The target is a DapH/DapD/GlmU-related protein from an unclassified Mesorhizobium.

Target sequence: MSIITTGHPLDPSQRRAVTLGKPIAIERNVWIAAGATVIGGVTVGENAVVAAGSVVTRNVPPNTLVGGNPAQVIRSIGAD

Starting minibinder sequence: SRRALIFNINVDDLTFNFIIIKEGDKVYAQLIEYDKETGKRTVIIDKEMNIEEILKFFAKRFPEFADEVKEHVEKFLAAN

Co-folded model of the target and the binder:
Amino acid sequence: MSIITTGHPLDPSQRRAVTLGKPIAIERNVWIAAGATVIGGVTVGENAVVAAGSVVTRNVPPNTLVGGNPAQVIRSIGAD
Amino acid sequence: SRRALIFNINVDDLTFNFIIIKEGDKVYAQLIEYDKETGKRTVIIDKEMNIEEILKFFAKRFPEFADEVKEHVEKFLAAN
């Protein structure tokens, strides 16, 4: 394992070009179909389904089917 | 029934996906490096790790984001 820290004296920027994207959280029993994309910062709620080829740019509520680009709510699934 | 928390970290021309997976009482970590220039994908870790091991490994590898990642990981693993 190789550890490289940027920002040492030899780095002119004083800050290496290091960024942390907003995390993605995938909750229990989520199905993300083939070719779907989830953008950083999104939580995909429990039991949600993301249709194939969708682009998810916002949080997906639990028990929800979403689809499209950008993904939109299609319907509730097994509403409690 | 698994949950996942995914961090995207960019270091110059390299992209890292740091993935924490909770399945029941077990926790797994993956760190995957993608070199944008070569297209090479390297799996750095892919194993069962407890929270202490995960946070220690992350802090050593990406010290700039250790506190922020710790906060997200602790919240994620505390949720059921």
């Amino acid at each position: 394992m190789s550890i490289i820290t940027t920002g040492h004296p030899l780095d002119p920027s004083q800050r290496r070009a290091v960024t942390l994207g907003k995390p993605i959280a995938i909750e229990r029993n989520v199905w993300i179909a083939a070719g779907a994309t989830v953008i950083g910062g999104v939580t995909v709620g429990e039991n949600a389904v993301v249709a194939a080829g969708s682009v998810v740019t916002r949080n997906v509520p639990p028990n929800t089917l979403v689809g499209g680009n950008p993904a939109q709510v299609i319907r509730s699934i097994g509403a409690d | 029934s698994r949950r996942a928390l995914i961090f995207n970290i960019n270091v110059d021309d390299l992209t890292f996906n740091f993935i924490i997976i909770k399945e029941g009482d077990k926790v797994y970590a993956q760190l995957i490096e993608y070199d944008k220039e070569t297209g090479k994908r390297t799996v750095i870790i892919d194993k069962e790790m407890n929270i202490e091991e995960i946070l220690k490994f992350f802090a050593k590898r990406f010290p700039e984001f250790a506190d922020e990642v710790k906060e997200h990981v602790e919240k994620f693993l505390a949720a059921n």

All structures and binding effects described here were predicted by computation, and none was measured.

## Mutant 1: Glu64Gly

Glu64, in the binder's second helix, formed a salt bridge with target Arg16. With glycine there, computed binding was essentially unchanged, and the starting design remained the running best. Gly64 made no lasting target contact, so the bridge probably contributed little, as is common for exposed charge pairs.

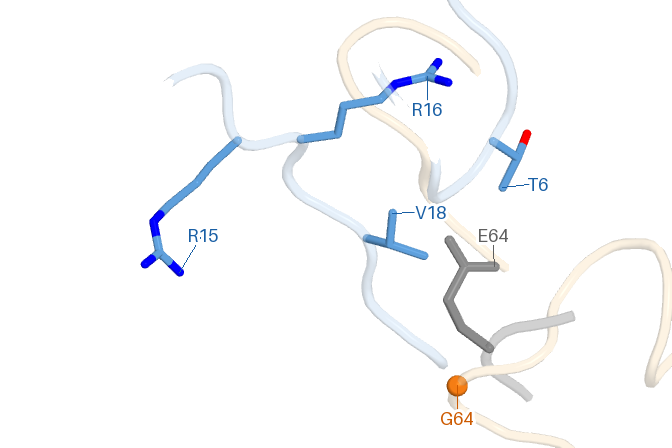
Glu64Gly near target Arg15, Arg16 and Val18, with the old side chain gray, the new one orange and target residues blue. Dashes in these pictures mark polar contacts in a single prediction; only those that persist from model to model count as bonds in the text.

## Mutant 2: Arg3Lys and Leu5Asp

In the binder's first strand, Arg3 lay against target Glu27 and Arg28, forming a salt bridge with the glutamate, while Leu5 touched target Ala25. This mutant ranked far worse. It could not be placed reliably on the target, leaving its contacts unknown. Lysine preserved the charge, so the hydrophobic-to-acidic change at position 5 was the likelier culprit, though neither mutation was tested alone.

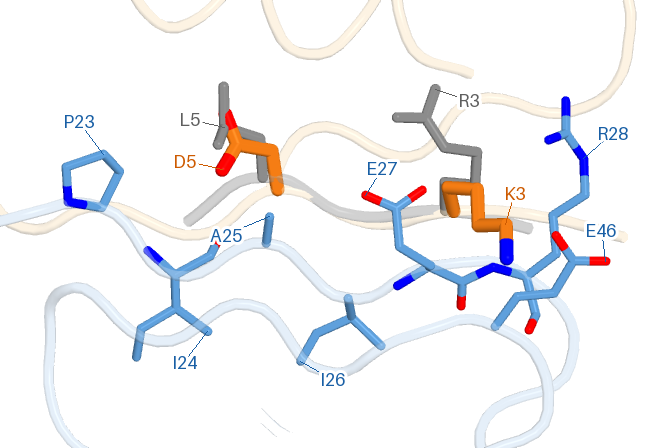
Arg3Lys and Leu5Asp laid onto the earlier pose, beside target Ala25, Glu27 and Arg28.

## Mutant 3: Phe62Trp and Glu64Gln

Phe62, in a binder loop, grazed target Arg16, the salt-bridge partner of Glu64. Computed binding went up, making this mutant the running best. Trp62 and Gln64 each brushed target Val18, while hydrogen bonds from binder Asn10 to target Thr19 and binder Asp12 to target Ala17 were lost. These contacts did not explain the gain.

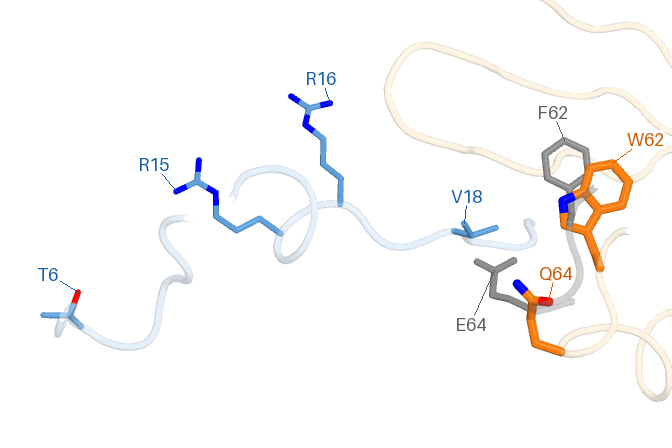
Glu64Gln and Phe62Trp near target Arg16 and Val18.

## Mutant 4: Ala4Ile and Ile9Asn

In the first strand, Ala4 shared a backbone hydrogen bond with target Ile26, and Ile9 rested against target Leu20. The pair was predicted to impair binding and was discarded. Ile4 kept the backbone bond, but Asn9 only skimmed target Thr19 and Leu20, and binder Ile6 lost its packing with target Ile24. A polar amide may have suited Leu20 poorly, although Ile4 could also have contributed.

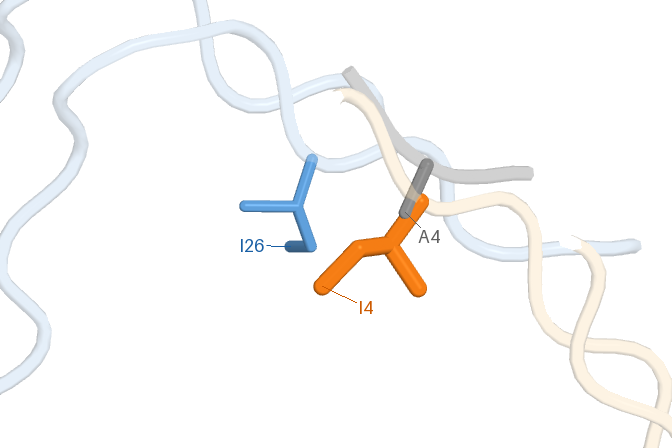
Ala4Ile beside target Ile26.

## Mutant 5: Ile6Leu and Glu68Phe

Ile6, in the first strand, met target Ile24 through both backbone hydrogen bonding and side-chain packing; Glu68, in the second helix, touched target Leu20. The mutant ranked worse. Leu6 retained the hydrogen bond but lost the packing, while Phe68 reached target Leu20 and Pro23. Isoleucine's branching near the backbone favors strands and may have fitted better, but the two effects could not be separated.

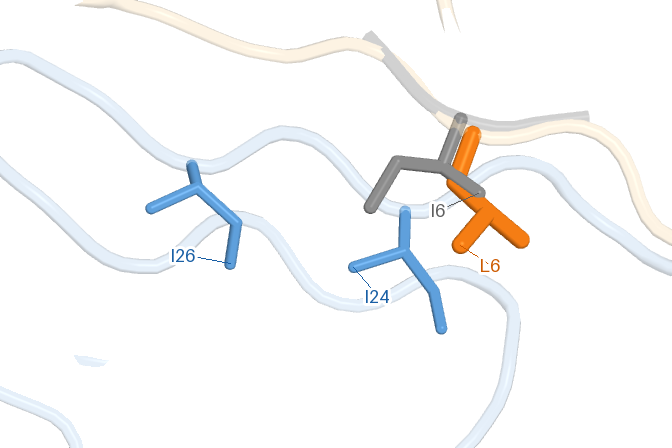
Ile6Leu beside target Ile24 and Ile26.

## Mutant 6: Asn8Pro

Asn8, in the first strand, made a backbone hydrogen bond with target Gly21. Proline was predicted to improve binding and was carried into the running best. It kept that bond, which its carbonyl could still accept, and nestled against target Thr5 and Gly21. Binder Val69 gained contact with target Leu20, while binder Leu5 and Ile9 loosened their packing. Proline often disrupts strands, but here its ring may have fixed a suitable backbone shape while adding contact.

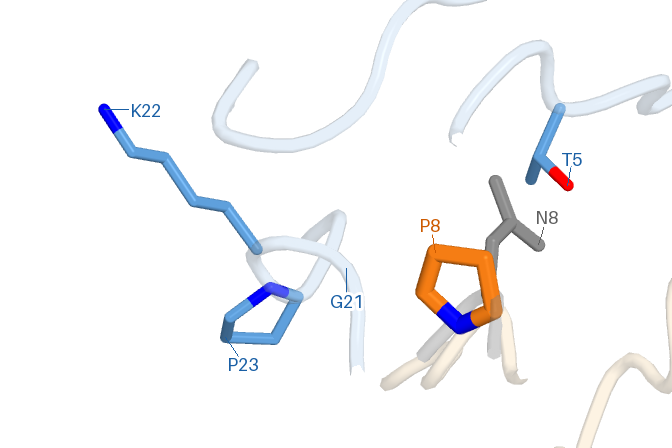
Asn8Pro near target Thr5 and Gly21.

## Mutant 7: Ala4Leu and Phe65Leu

Ala4 now touched target Ile26 as well as bonding to its backbone, and Phe65, in the second helix, covered target Val18, Thr19 and Leu20. Computed binding held level, so neither mutation was retained. Leu4 preserved alanine's contacts. Leu65 lost Thr19, but binder Trp62 settled against Val18 and binder Asp12 regained its bond with target Ala17. A smaller hydrophobic residue seemed tolerable at 65, unless Leu4 masked a cost.

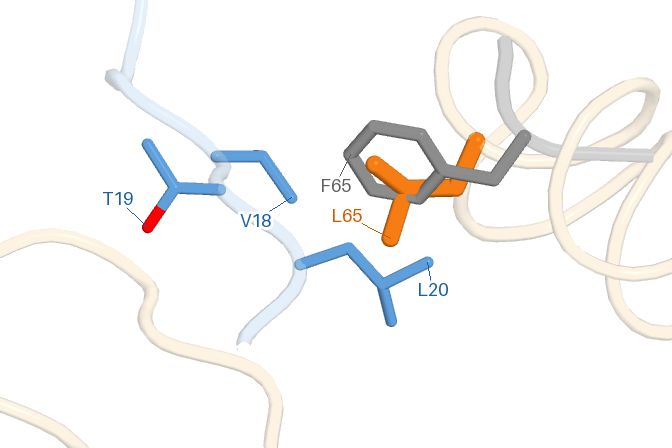
Phe65Leu beside target Val18, Thr19 and Leu20.

## Mutant 8: Arg2Trp and Pro8Gln

Arg2, just before the first strand, lightly touched target Glu27, Arg28 and Asn29, while Pro8 sat against target Thr5 and Gly21. Computed binding went down. Trp2 leaned on target Ile26, and Gln8 kept the backbone bond to Gly21 without proline's packing. The loss was consistent with a benefit from the proline ring, though tryptophan may have shared the blame.

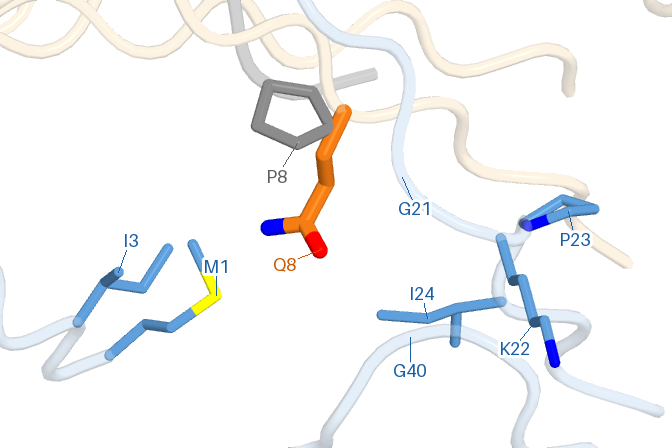
Pro8Gln near target Gly21, Lys22 and Pro23.

## Mutant 9: Ala4Leu and Asp12Gly

Ala4 contacted target Ile26, and Asp12, in the loop after the first strand, made a hydrogen bond involving backbone with target His8. The combination ranked better and became the running best. Leu4 kept both the bond and the packing with Ile26, while Gly12 formed a backbone hydrogen bond with target Arg15. Leucine offered more hydrophobic surface, and shedding aspartate may have eased the loop's fit, but neither mutation was isolated.

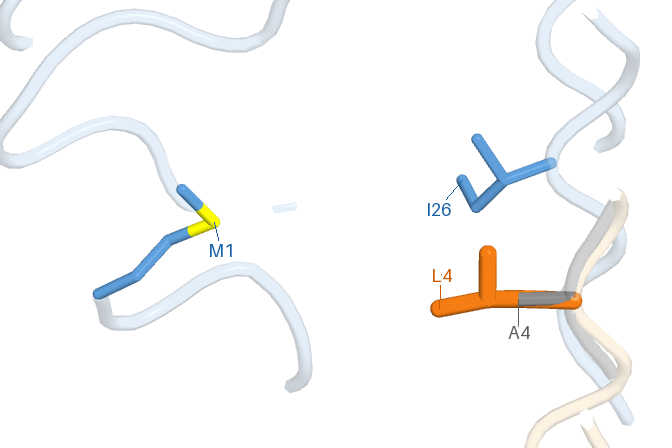
Ala4Leu beside target Met1 and Ile26.

## Mutant 10: Asn10Phe and Val27Thr

Asn10, in the first strand, bonded to target Thr19 backbone to backbone; Val27, in the third strand, had no persistent target contact. The mutant ranked alongside the running best, which stayed in place. Phe10 kept the bond and added packing with Thr19, while Thr27 stayed clear of the target. Extra contact thus brought no evident reward.

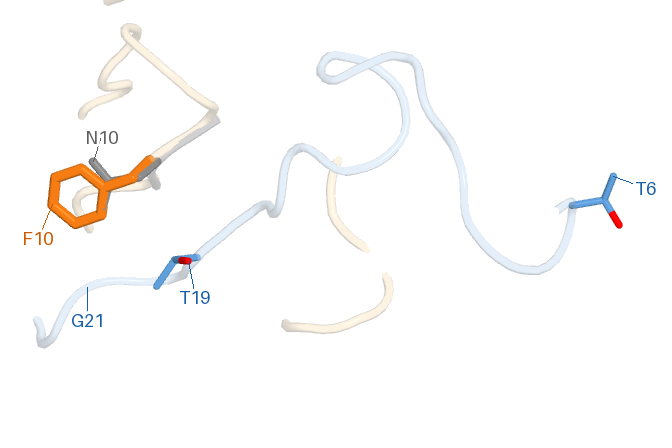
Asn10Phe near target Thr6, Thr19 and Gly21.

## Mutant 11: Asn10Thr and His72Tyr

Asn10 held its backbone bond with target Thr19, and His72, in the second helix, lay against target Pro23. Predicted binding hardly moved. Thr10 preserved the bond and Tyr72 the packing, suggesting that either flat ring could cover the proline.

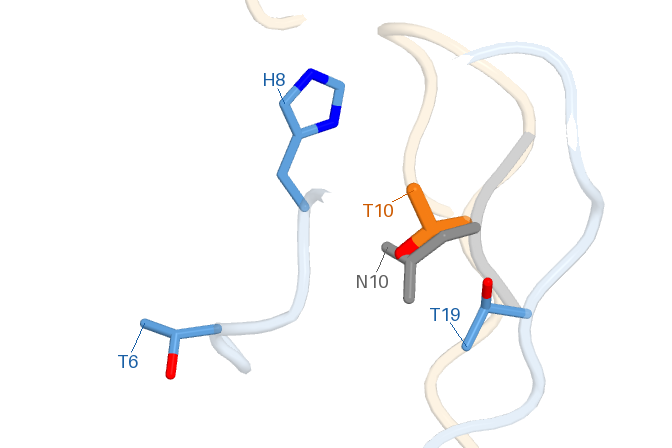
Asn10Thr near target Thr6, His8 and Thr19.

## Mutant 12: Ile9Gln

In the running best, Ile9 made only glancing contact with target Val18, Thr19 and Leu20. Glutamine sent computed binding sharply down. Gln9 itself pressed against Leu20, but binder Glu68 lost its contact there. As with asparagine earlier, a polar side chain may have unsettled the hydrophobic packing around this strand. Light contact did not make a residue dispensable.

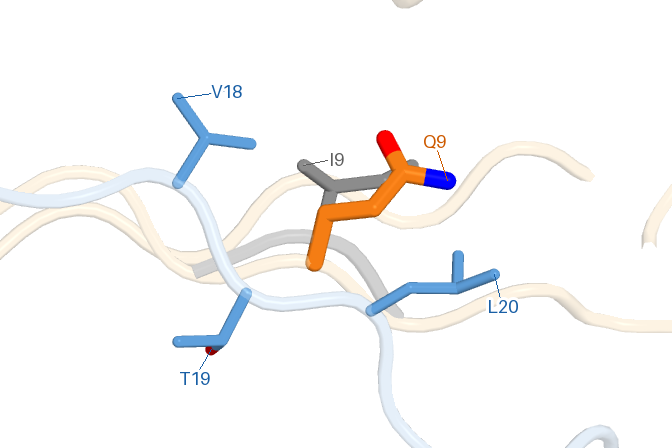
Ile9Gln beside target Val18, Thr19 and Leu20.

## Mutant 13: Arg3Asn

Arg3 paired with target Glu27 and lay close to the like-charged target Arg28. Asparagine was predicted to impair binding. It still touched Glu27 but lost the salt bridge and the contact with Arg28. Arginine's charge and reach apparently outweighed any repulsion from its neighbor.

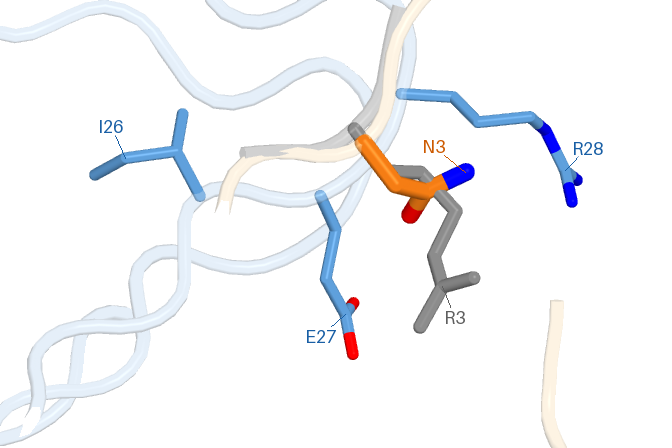
Arg3Asn beside target Glu27 and Arg28.

## Mutant 14: Arg2Lys and Ile9Asn

Arg2 skirted target Ile26 through Asn29, and Ile9 skirted target Val18 through Leu20. This mutant ranked far worse. The binder shifted: Lys2 lay against target Glu27 and Arg28, Asn9 bonded to the backbone of target Thr19, and binder Arg3 moved to target Ile26, losing its salt bridge. Given the result for Ile9Gln, the polar residue at 9 was the likelier cause.

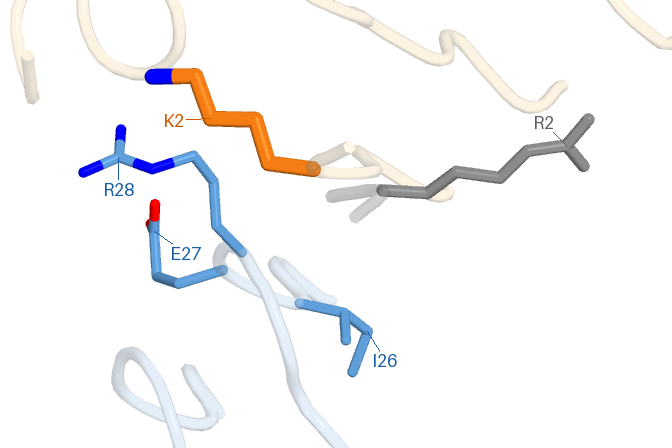
Arg2Lys near target Ile26, Glu27 and Arg28, with the old binder laid onto the new pose.

## Mutant 15: Gly12Pro

Gly12 shared a backbone hydrogen bond with target Arg15. With proline, computed binding stayed about the same, and glycine was kept. Pro12 traded the bond for packing against target Arg16, suggesting that neither this bond nor glycine's flexibility was essential.

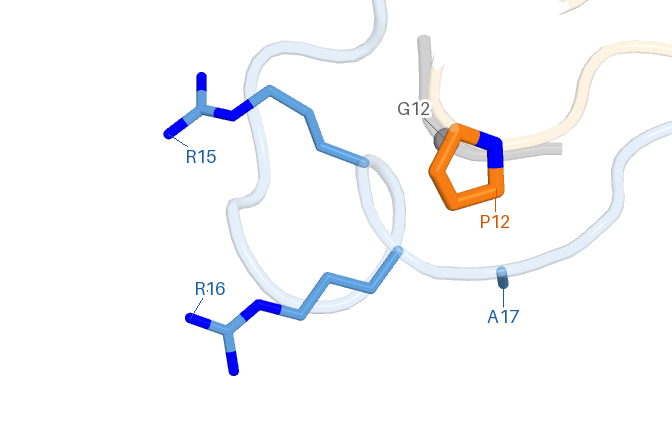
Gly12Pro beside target Arg15, Arg16 and Ala17.

## Mutant 16: Arg3Phe and Asn17Asp

Arg3 supplied the salt bridge to target Glu27, whereas Asn17, in the binder's second strand, made no stable target contact. Computed binding went down steeply. Phe3 still lay against target Glu27 and Arg28 but could not form the bridge, and Asp17 remained off the interface. Bulk probably could not replace charge, though Asp17 might also have disturbed the binder's fold.

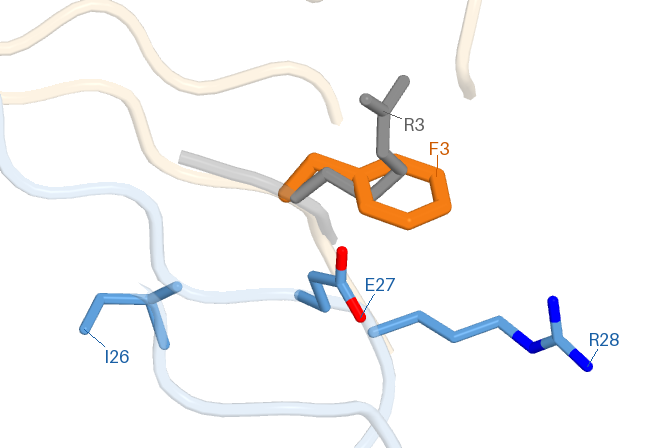
Arg3Phe beside target Ile26, Glu27 and Arg28.

## Mutant 17: Asn10Asp and Asp13Thr

Asn10 bonded to the backbone of target Thr19, and Asp13, in the following loop, grazed target His8. The ranking was effectively unchanged, so the running best stood. Asp10 kept the backbone bond and both touched and hydrogen-bonded to target Thr6, while Thr13 had no regular contact. Position 10 again seemed to matter mainly through its backbone.

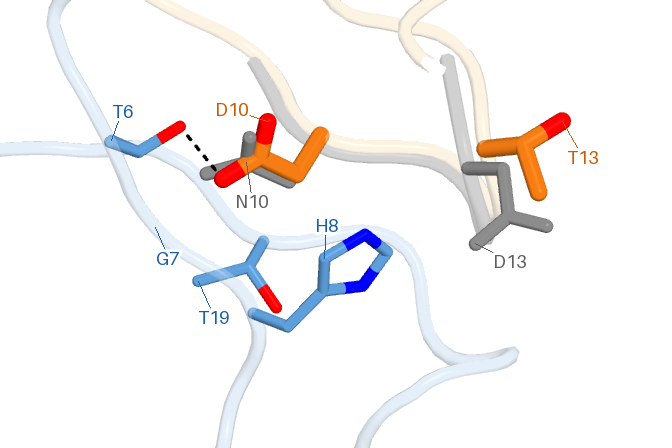
Asn10Asp and Asp13Thr near target Thr6, His8 and Thr19.

## The overall best

Mutant 9 was the overall best, carrying Ala4Leu, Asn8Pro, Asp12Gly, Phe62Trp and Glu64Gln. It ranked far better than the starting design, and its interface was predicted with confidence.

Final sequence: SRRLLIFPINVGDLTFNFIIIKEGDKVYAQLIEYDKETGKRTVIIDKEMNIEEILKFFAKRWPQFADEVKEHVEKFLAAN

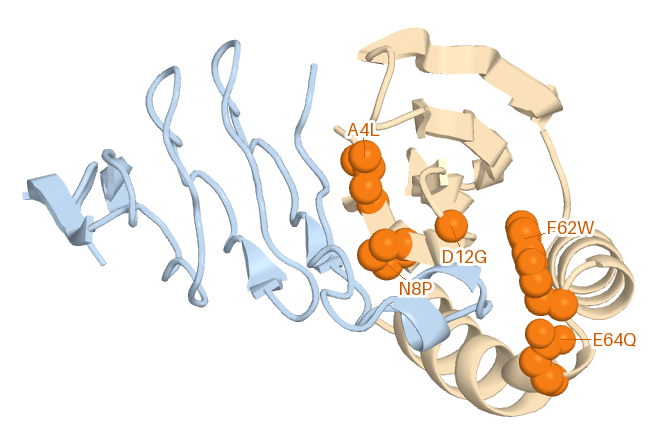
The final complex, with the target pale blue, the binder pale orange and side chains that differ from the start as orange spheres.

## What the predictions favor

The predictions favored a binder strand running along the target's backbone, with positions 4, 6, 8 and 10 hydrogen-bonded to target Ile26, Ile24, Gly21 and Thr19. The best design had hydrophobic Leu4 and Ile6 against the two isoleucines, and proline had the clearest support at 8. Position 10 accepted varied side chains, and the loop at 12 accepted glycine or proline.

Hydrophobic surface on target Val18, Leu20 and Pro23 was covered by binder Phe7 and Val11, which were never varied, and by Phe65, Glu68 and His72 from the helix. Leucine at 65 and tyrosine at 72 appeared tolerable. Arginine was preferred at 3, facing target Glu27, whereas the salt bridge from 64 to target Arg16 was dispensable.

The predictions argued most clearly against polar residues at 9 and against removing the charge at 3. Aspartate at 5 and leucine at 6 were also suspect, though each was tested only alongside another mutation.